# Tuning a minibinder against a bacterial HPt domain

The target is a bacterial HPt domain-containing protein, and the sequence used here may be just one domain of it. Its binding site lies across helices, where leucines and aromatic rings sit among small, polar and charged residues.

Target sequence: MTQSGYTVTVAKDLADLIPSFMSNRRKELETLRTALAASDFEELRRLGHRMKGAGSSYGFDLVSTIGKTIEDAAKASDAATIGSNLDTYEDYLAKVEIVYE

Starting binder, 94 residues: SSEEEIEEVHRKIWEFIESLPEEEREEVLRRLSKVDFKNPGIFDKLKGEKREKMLRVLRAYYEFLKILYEGGADPQEIYDVFDKLVEETKRALQ

Structure prediction before any mutation:
């Protein structure tokens, strides 16, 4: 039942939603990179907040943690922290394995 | 039978739809037009395991929708969930 940083356990009843959920996370990453390139810290804060909420509910704990970090870094106008967390997010999305129970 | 009936969860999903801003509600209704989802008796013919499975799916989808919406998700994420709900409904009723 416990997952590593690259294994997430999801209720079987949600399986049909997961491909769309993951695709939306990749679109979200693109939007975040665009906002960072524009130094739009209010947009980064908003997106980080949304990402935090989306990740927490279904065992995507790393998504929620990255979202919180981006939200906090955006409040501090800390572009470097945001950038490194987007790189981590990209790596996570490329490697995450979903196990259904 | 379950502690929450399929009709109650169906009603909750309908109330969620009615609470959406007009443009979002109309888009969801357009997608749902592929099944008779506004009919409160839509699942009446489901029995046994099929009914129990559909109840679990509806509960899970409702909770997922609430979390996405309350978290400020892009409306397209809401529409994606309803597309899958349509697929699950068709599968259940075939």
């Amino acid at each position: 039942m416990t997952q590593s940083g690259y294994t997430v356990t999801v209720a079987k009843d949600l399986a049909d939603l997961i491909p769309s959920f993951m695709s939306n996370r990749r679109k979200e990453l693109e939007t975040l990179r665009t906002a960072l390139a524009a130094s739009d810290f209010e947009e980064l804060r908003r997106l980080g907040h949304r990402m935090k909420g989306a990740g927490s509910s279904y065992g995507f704990d790393l998504v929620s943690t990255i979202g919180k970090t981006i939200e906090d870094a955006a409040k501090a106008s800390d572009a470097a922290t945001i950038g490194s967390n987007l790189d981590t997010y990209e790596d996570y999305l490329a490697k995450v394995e979903i196990v259904y129970e | 039978s379950s502690e929450e009936e399929i009709e109650e969860v169906h009603r909750k999903i309908w109330e969620f739809i009615e609470s959406l801003p007009e443009e979002e509600r109309e888009e969801v209704l357009r997608r749902l037009s592929k099944v008779d989802f506004k009919n409160p008796g839509i699942f009446d013919k489901l029995k046994g395991e099929k009914r129990e499975k559909m109840l679990r799916v509806l509960r899970a989808y409702y909770e997922f929708l609430k979390i996405l919406y309350e978290g400020g998700a892009d409306p397209q994420e809401i529409y994606d969930v309803f597309d899958k709900l349509v697929e699950e409904t068709k599968r259940a009723l075939q």

All structures and outcomes here are computed predictions, and none comes from a laboratory measurement. Each trial alters the parent, meaning the best design so far. Changes are always in the binder, and the target's residues are marked as such.

## Helices 3 and 4 and the loop between them

Trial 1. On helix 3, F64 rests against target L17, F21 and Y58, with a backbone hydrogen bond to the tyrosine. On helix 4, E88 lies near the like charge of target D16. Is the F64L and E88Q variant predicted to bind less well than the parent?

Result: No, far better, and both changes carry forward. L64 nestles against target L14, S57 and Y58, while Q88 hydrogen-bonds to target D16. I67 and L68 gain backbone hydrogen bonds to target S57, which L68 also packs against. A better fit and relief of charge repulsion may both contribute.

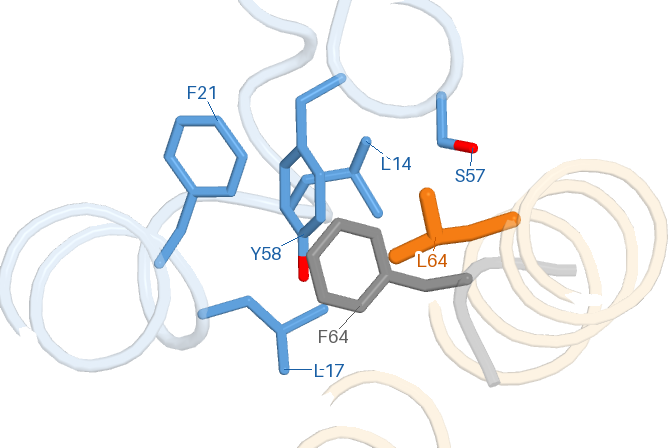
F64L, with the old side chain gray, the new one orange, and target L14, L17, F21, S57 and Y58 blue. Only one of the repeated predictions is pictured each time, with dashes for its possible hydrogen bonds; a bond that most other predictions lack is treated as absent in the text.

Trial 2. D74, in the loop, forms a salt bridge with target R50. D80, on helix 4, touches target S20 and hydrogen-bonds to target N24. Do D74W and D80F make a better binder in the model?

Result: No, a far worse one, so the parent stays. The variant has no reliable placement on the target. Replacing both aspartates with bulky rings probably sacrifices useful polar contacts.

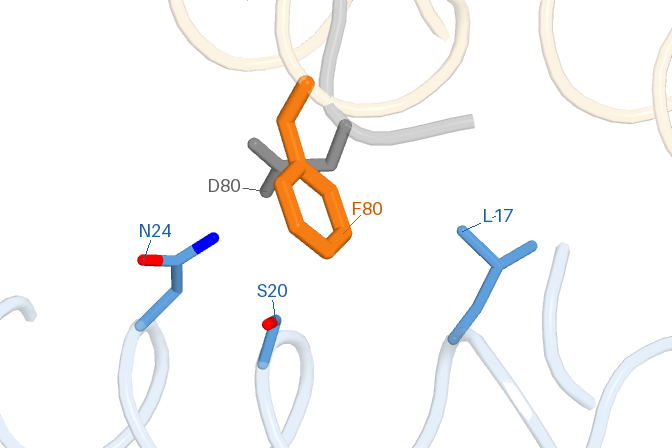
D80F beside target L17, S20 and N24.

Trial 3. G71, at the end of helix 3, only grazes target H49 and G53. What does G71K do to predicted binding?

Result: It strengthens it, and this variant becomes the parent. K71 lies against target G53, though the backbone hydrogen bonds from I67 and L68 to target S57 disappear. A side chain here plausibly fills space that the facing glycines leave empty.

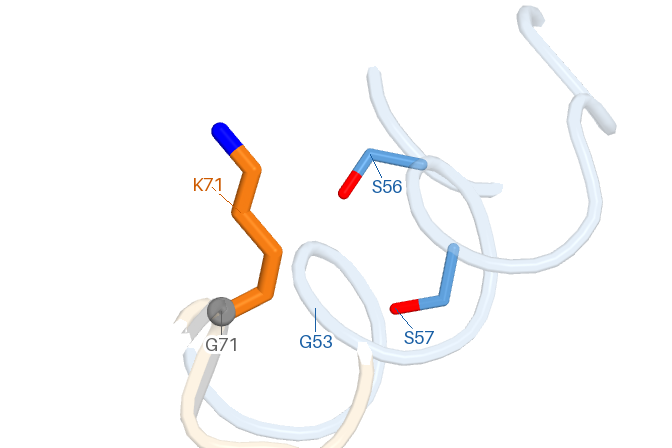
G71K beside target G53, S56 and S57.

Trial 4. On helix 3, R56 forms a salt bridge with target D13, and A60 touches target L14. Is modelled binding enhanced by R56N with A60S?

Result: No, it is essentially unaltered, and neither change is kept. N56 hardly reaches target D13, but S60 now touches and hydrogen-bonds to it. The salt bridge may be dispensable, or the serine may compensate.

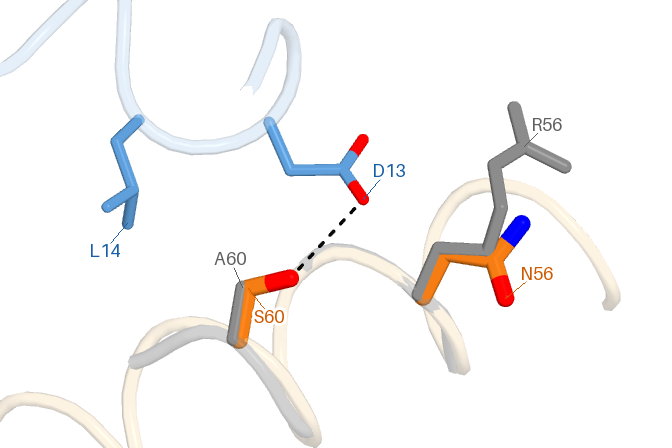
R56N and A60S with target D13 and L14.

Trial 5. K71 rests on target G53, while D80 meets target S20 and N24. Is the K71L and D80I variant expected to bind less well than the parent?

Result: Yes, far less well, and it is set aside. No dependable bound arrangement emerges. As in trial 2, D80 turns hydrophobic, which suggests that its polarity matters, though K71L could also contribute.

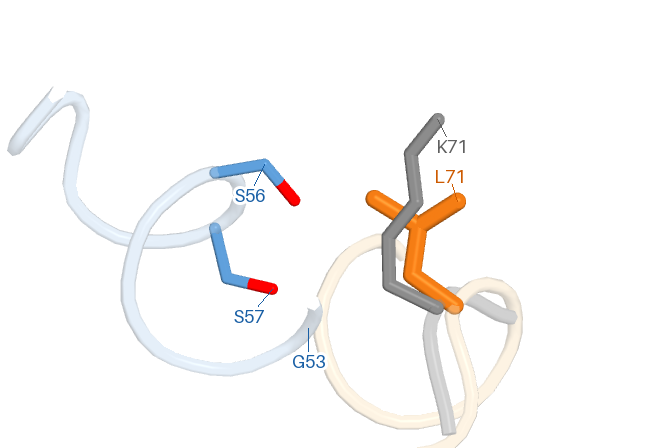
K71L laid onto the parent's pose, near target G53, S56 and S57.

Trial 6. Q88 hydrogen-bonds to target D16. Does Q88R make a better predicted binder?

Result: No, it is about the same, so Q88 stays. R88 forms a salt bridge with target D16, while R56 loses its own with target D13. The gain and loss may cancel.

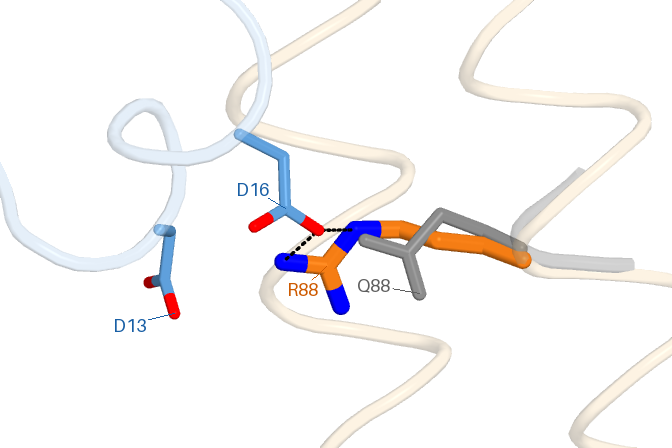
Q88R with target D13 and D16.

## The loop facing target R50

Trial 7. D74 lies against target R50 in a salt bridge, and P75, at the start of helix 4, just brushes the same arginine. What do D74G and P75A do to computed binding?

Result: Nothing notable; it holds steady and the parent remains. G74 scarcely meets target R50, A75 makes no lasting target contact, and A60 leaves target L14. The salt bridge appears to be optional.

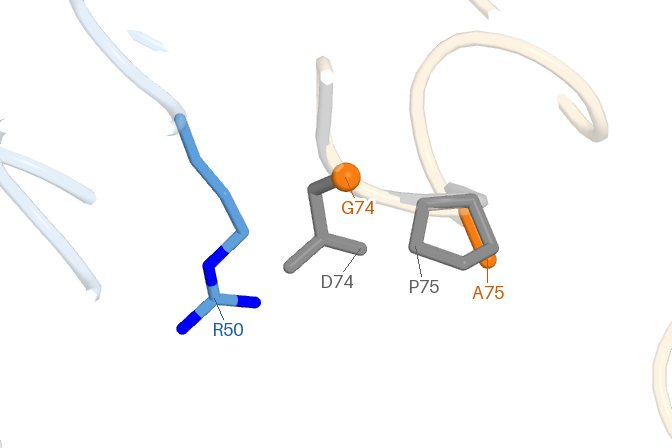
D74G and P75A beside target R50.

Trial 8. D74N puts a neutral amide in place of the acid paired with target R50. Is predicted binding enhanced?

Result: No, it is essentially unaltered, and D74 stays. N74 still rests against target R50 without the salt bridge, and A60 again loses target L14. This single change supports the idea that a negative charge is not required here.

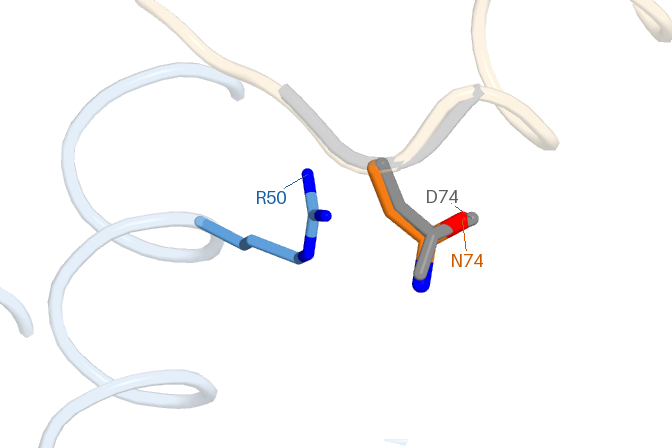
D74N beside target R50.

Trial 9. D74K gives that same partner of target R50 a positive charge. Is this variant predicted to bind less well than the parent?

Result: Yes, far less well, and it is dropped. The binder cannot be placed with confidence. Since glycine and asparagine are tolerated, repulsion between lysine and target R50 is a likelier cause than the missing salt bridge, though size may matter too.

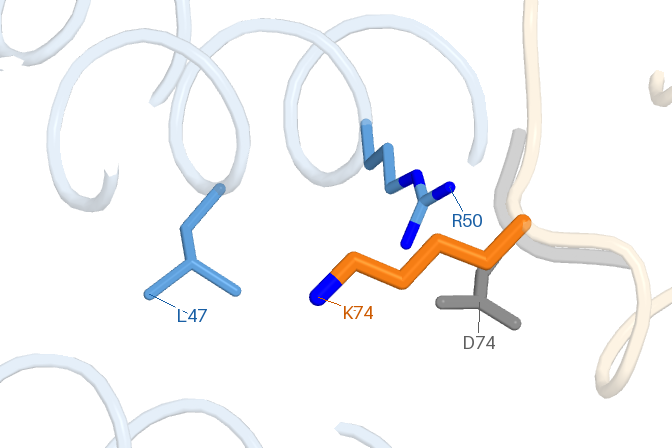
D74K laid onto the parent's pose, near target L47 and R50.

## The helical faces and the central patch

Trial 10. K71 contacts target G53 from the end of helix 3. Does K71N make a better binder in the model?

Result: No, it is much the same, and K71 is retained. N71 keeps that contact and hydrogen-bonds to target S57, with which I67 regains a backbone hydrogen bond. Lysine's charge therefore seems unnecessary.

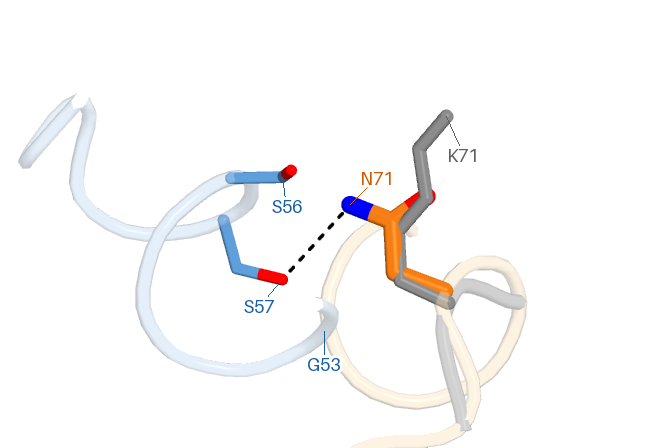
K71N with target G53, S56 and S57.

Trial 11. On helix 4, D80 touches target S20 and hydrogen-bonds to target N24. What does D80L do to predicted binding?

Result: It weakens it, so D80 stays. L80 lies against target L17 and S20, but its side chain cannot hydrogen-bond, and E77 also loses its hold on target N24. The added hydrophobic contact apparently cannot replace the polar network around that asparagine.

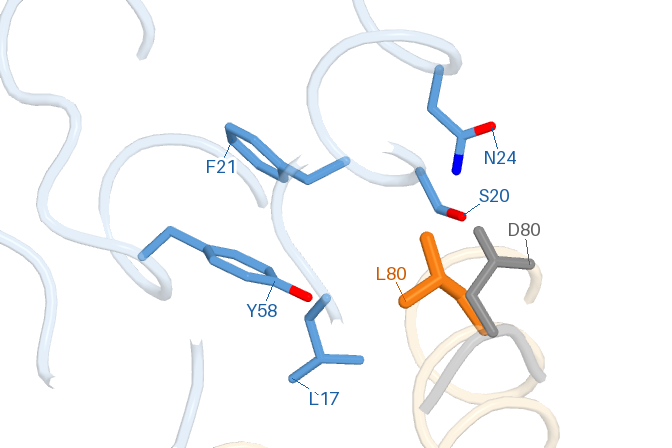
D80L among target L17, S20, F21, N24 and Y58.

Trial 12. L68, on helix 3, sits against target S57. Is computed binding enhanced by L68I?

Result: No, it is essentially unaltered, and the parent stands. I68 only skims target S57 and Y58, and E77 loses its packing against target N24 and A54. These thinner contacts do not explain the steady outcome.

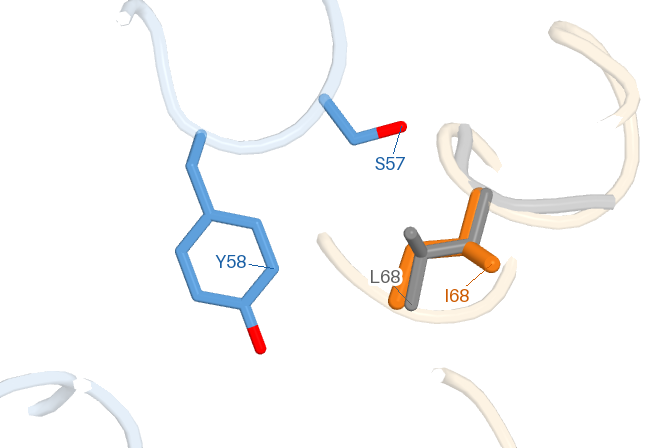
L68I beside target S57 and Y58.

Trial 13. L64 contacts target L14, S57 and Y58, and A73, in the loop, touches target A54. Is the L64F and A73L variant expected to bind less well than the parent?

Result: Yes, far less well, and neither change is kept. F64 meets target L14, L17 and Y58, and L73 meets target R50 and A54. A60 gains target D13, but Y61, L68 and E77 lose packing against target L14, S57 and A54, respectively. Either larger side chain may prop the surfaces apart.

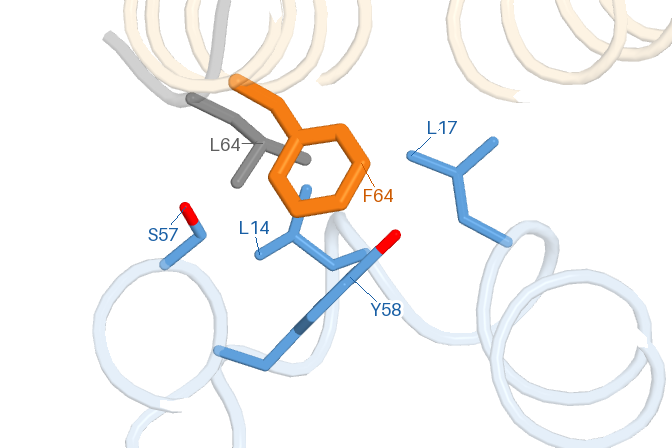
L64F among target L14, L17, S57 and Y58.

Trial 14. L64 and L68 both touch target S57, with L64 also reaching target L14 and Y58. Do L64V and L68F make a better predicted binder?

Result: No, a comparable one, so both leucines stay. V64 keeps target L14 and Y58, while F68 spreads over target F21, A54, S57 and Y58. I67 gains target S56, and E77 loses target A54. The larger ring may make up for the smaller valine.

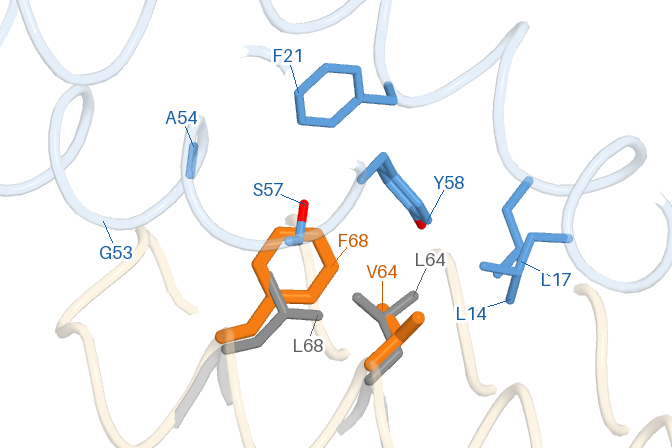
L64V and L68F with target residues including L14, F21, A54, S57 and Y58.

## The polar edges and the loop

Trial 15. K71 touches target G53, and K84, on helix 4, lies along target D16 and L17. What do K71I and K84E do to modelled binding?

Result: They weaken it greatly and are discarded. Both new side chains keep those contacts, but E84 brings a negative charge close to target D16. A60, L68 and A73 also lose their packing. Repulsion is a plausible cause, although the branched isoleucine may share the blame.

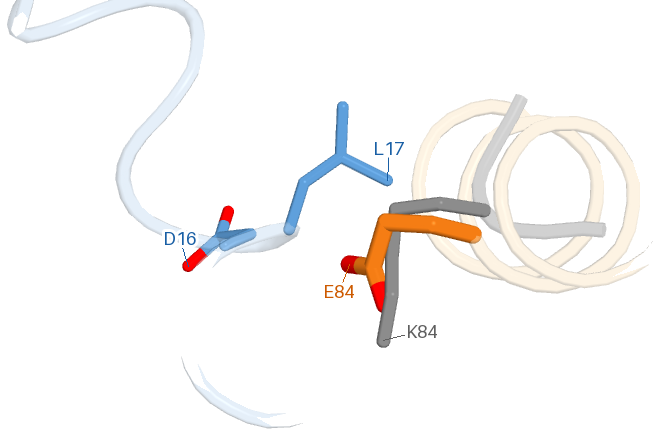
K84E beside target D16 and L17.

Trial 16. R56 pairs with target D13, and A73 rests on target A54. Is predicted binding enhanced by R56N with A73Q?

Result: No, it is diminished, and the parent remains. N56 makes only a glancing contact with target D13. Q73 lies against target R50, G53 and A54, hydrogen-bonding to the backbone of the arginine and alanine. K71 gains a hydrogen bond to target S56, yet L68 and E77 lose packing against target S57 and A54, respectively. Because R56N is tolerated in trial 4, bulk at position 73 is the likelier problem, though it is never tested alone.

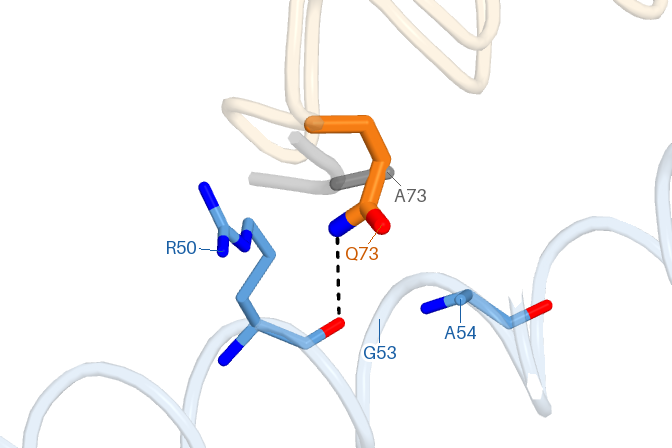
A73Q with target R50, G53 and A54.

Trial 17. R56 forms a salt bridge with target D13. E77, on helix 4, forms another with target R25, hydrogen-bonds to target N24 and touches target A54. Is the R56K and E77S variant predicted to bind less well than the parent?

Result: Yes, far less well, and it is not kept. K56 hardly reaches target D13, and S77 only brushes target N24 and A54. D74 switches its salt bridge from target R50 to R25, and A60 shifts from target L14 to D13. Losing the glutamate's reach and charge probably matters most, but the changes are not separated.

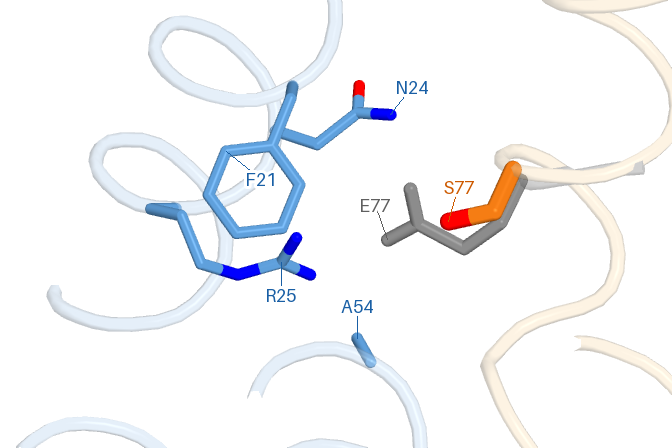
E77S among target F21, N24, R25 and A54.

## The whole interface

The best design overall comes from trial 3. It carries F64L, G71K and E88Q, and is predicted to bind far better than the start, with a confidently modelled interface.

Final sequence: SSEEEIEEVHRKIWEFIESLPEEEREEVLRRLSKVDFKNPGIFDKLKGEKREKMLRVLRAYYELLKILYEKGADPQEIYDVFDKLVEQTKRALQ

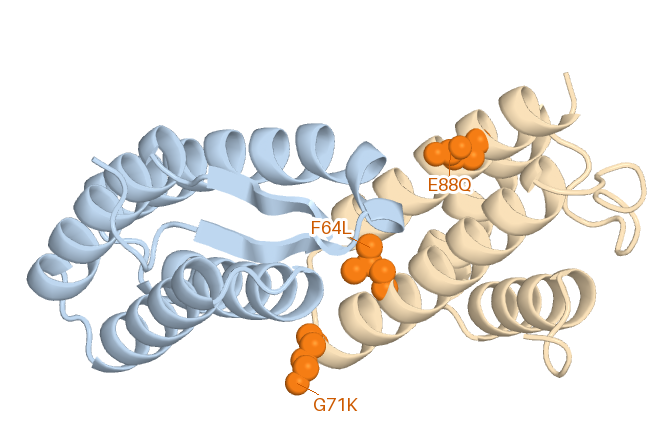
The final complex, with the target pale blue, the binder pale orange, and the F64L, G71K and E88Q side chains as orange spheres.

On binder helix 3, the predictions favor a hydrophobic face against target L14, L17, S57 and Y58. Leucine suits position 64, as does valine when paired with F68, while the comparisons involving F64 go against it, always with a second change present. Position 71 benefits from a side chain that covers target G53, with lysine and asparagine serving alike. The R56 salt bridge appears replaceable.

In the loop, they favor a small residue at 73 and an acidic or modestly sized neutral one at 74. Lysine opposite target R50 is best avoided.

On helix 4, they favor keeping E77 and D80 as polar partners for target N24 and R25, with V81 and K84 against target L17. Glutamine or arginine suits position 88. The choices to avoid here are hydrophobic residues at 80 and, judging from paired changes, a short side chain at 77 or an acid at 84 or 88 beside target D16.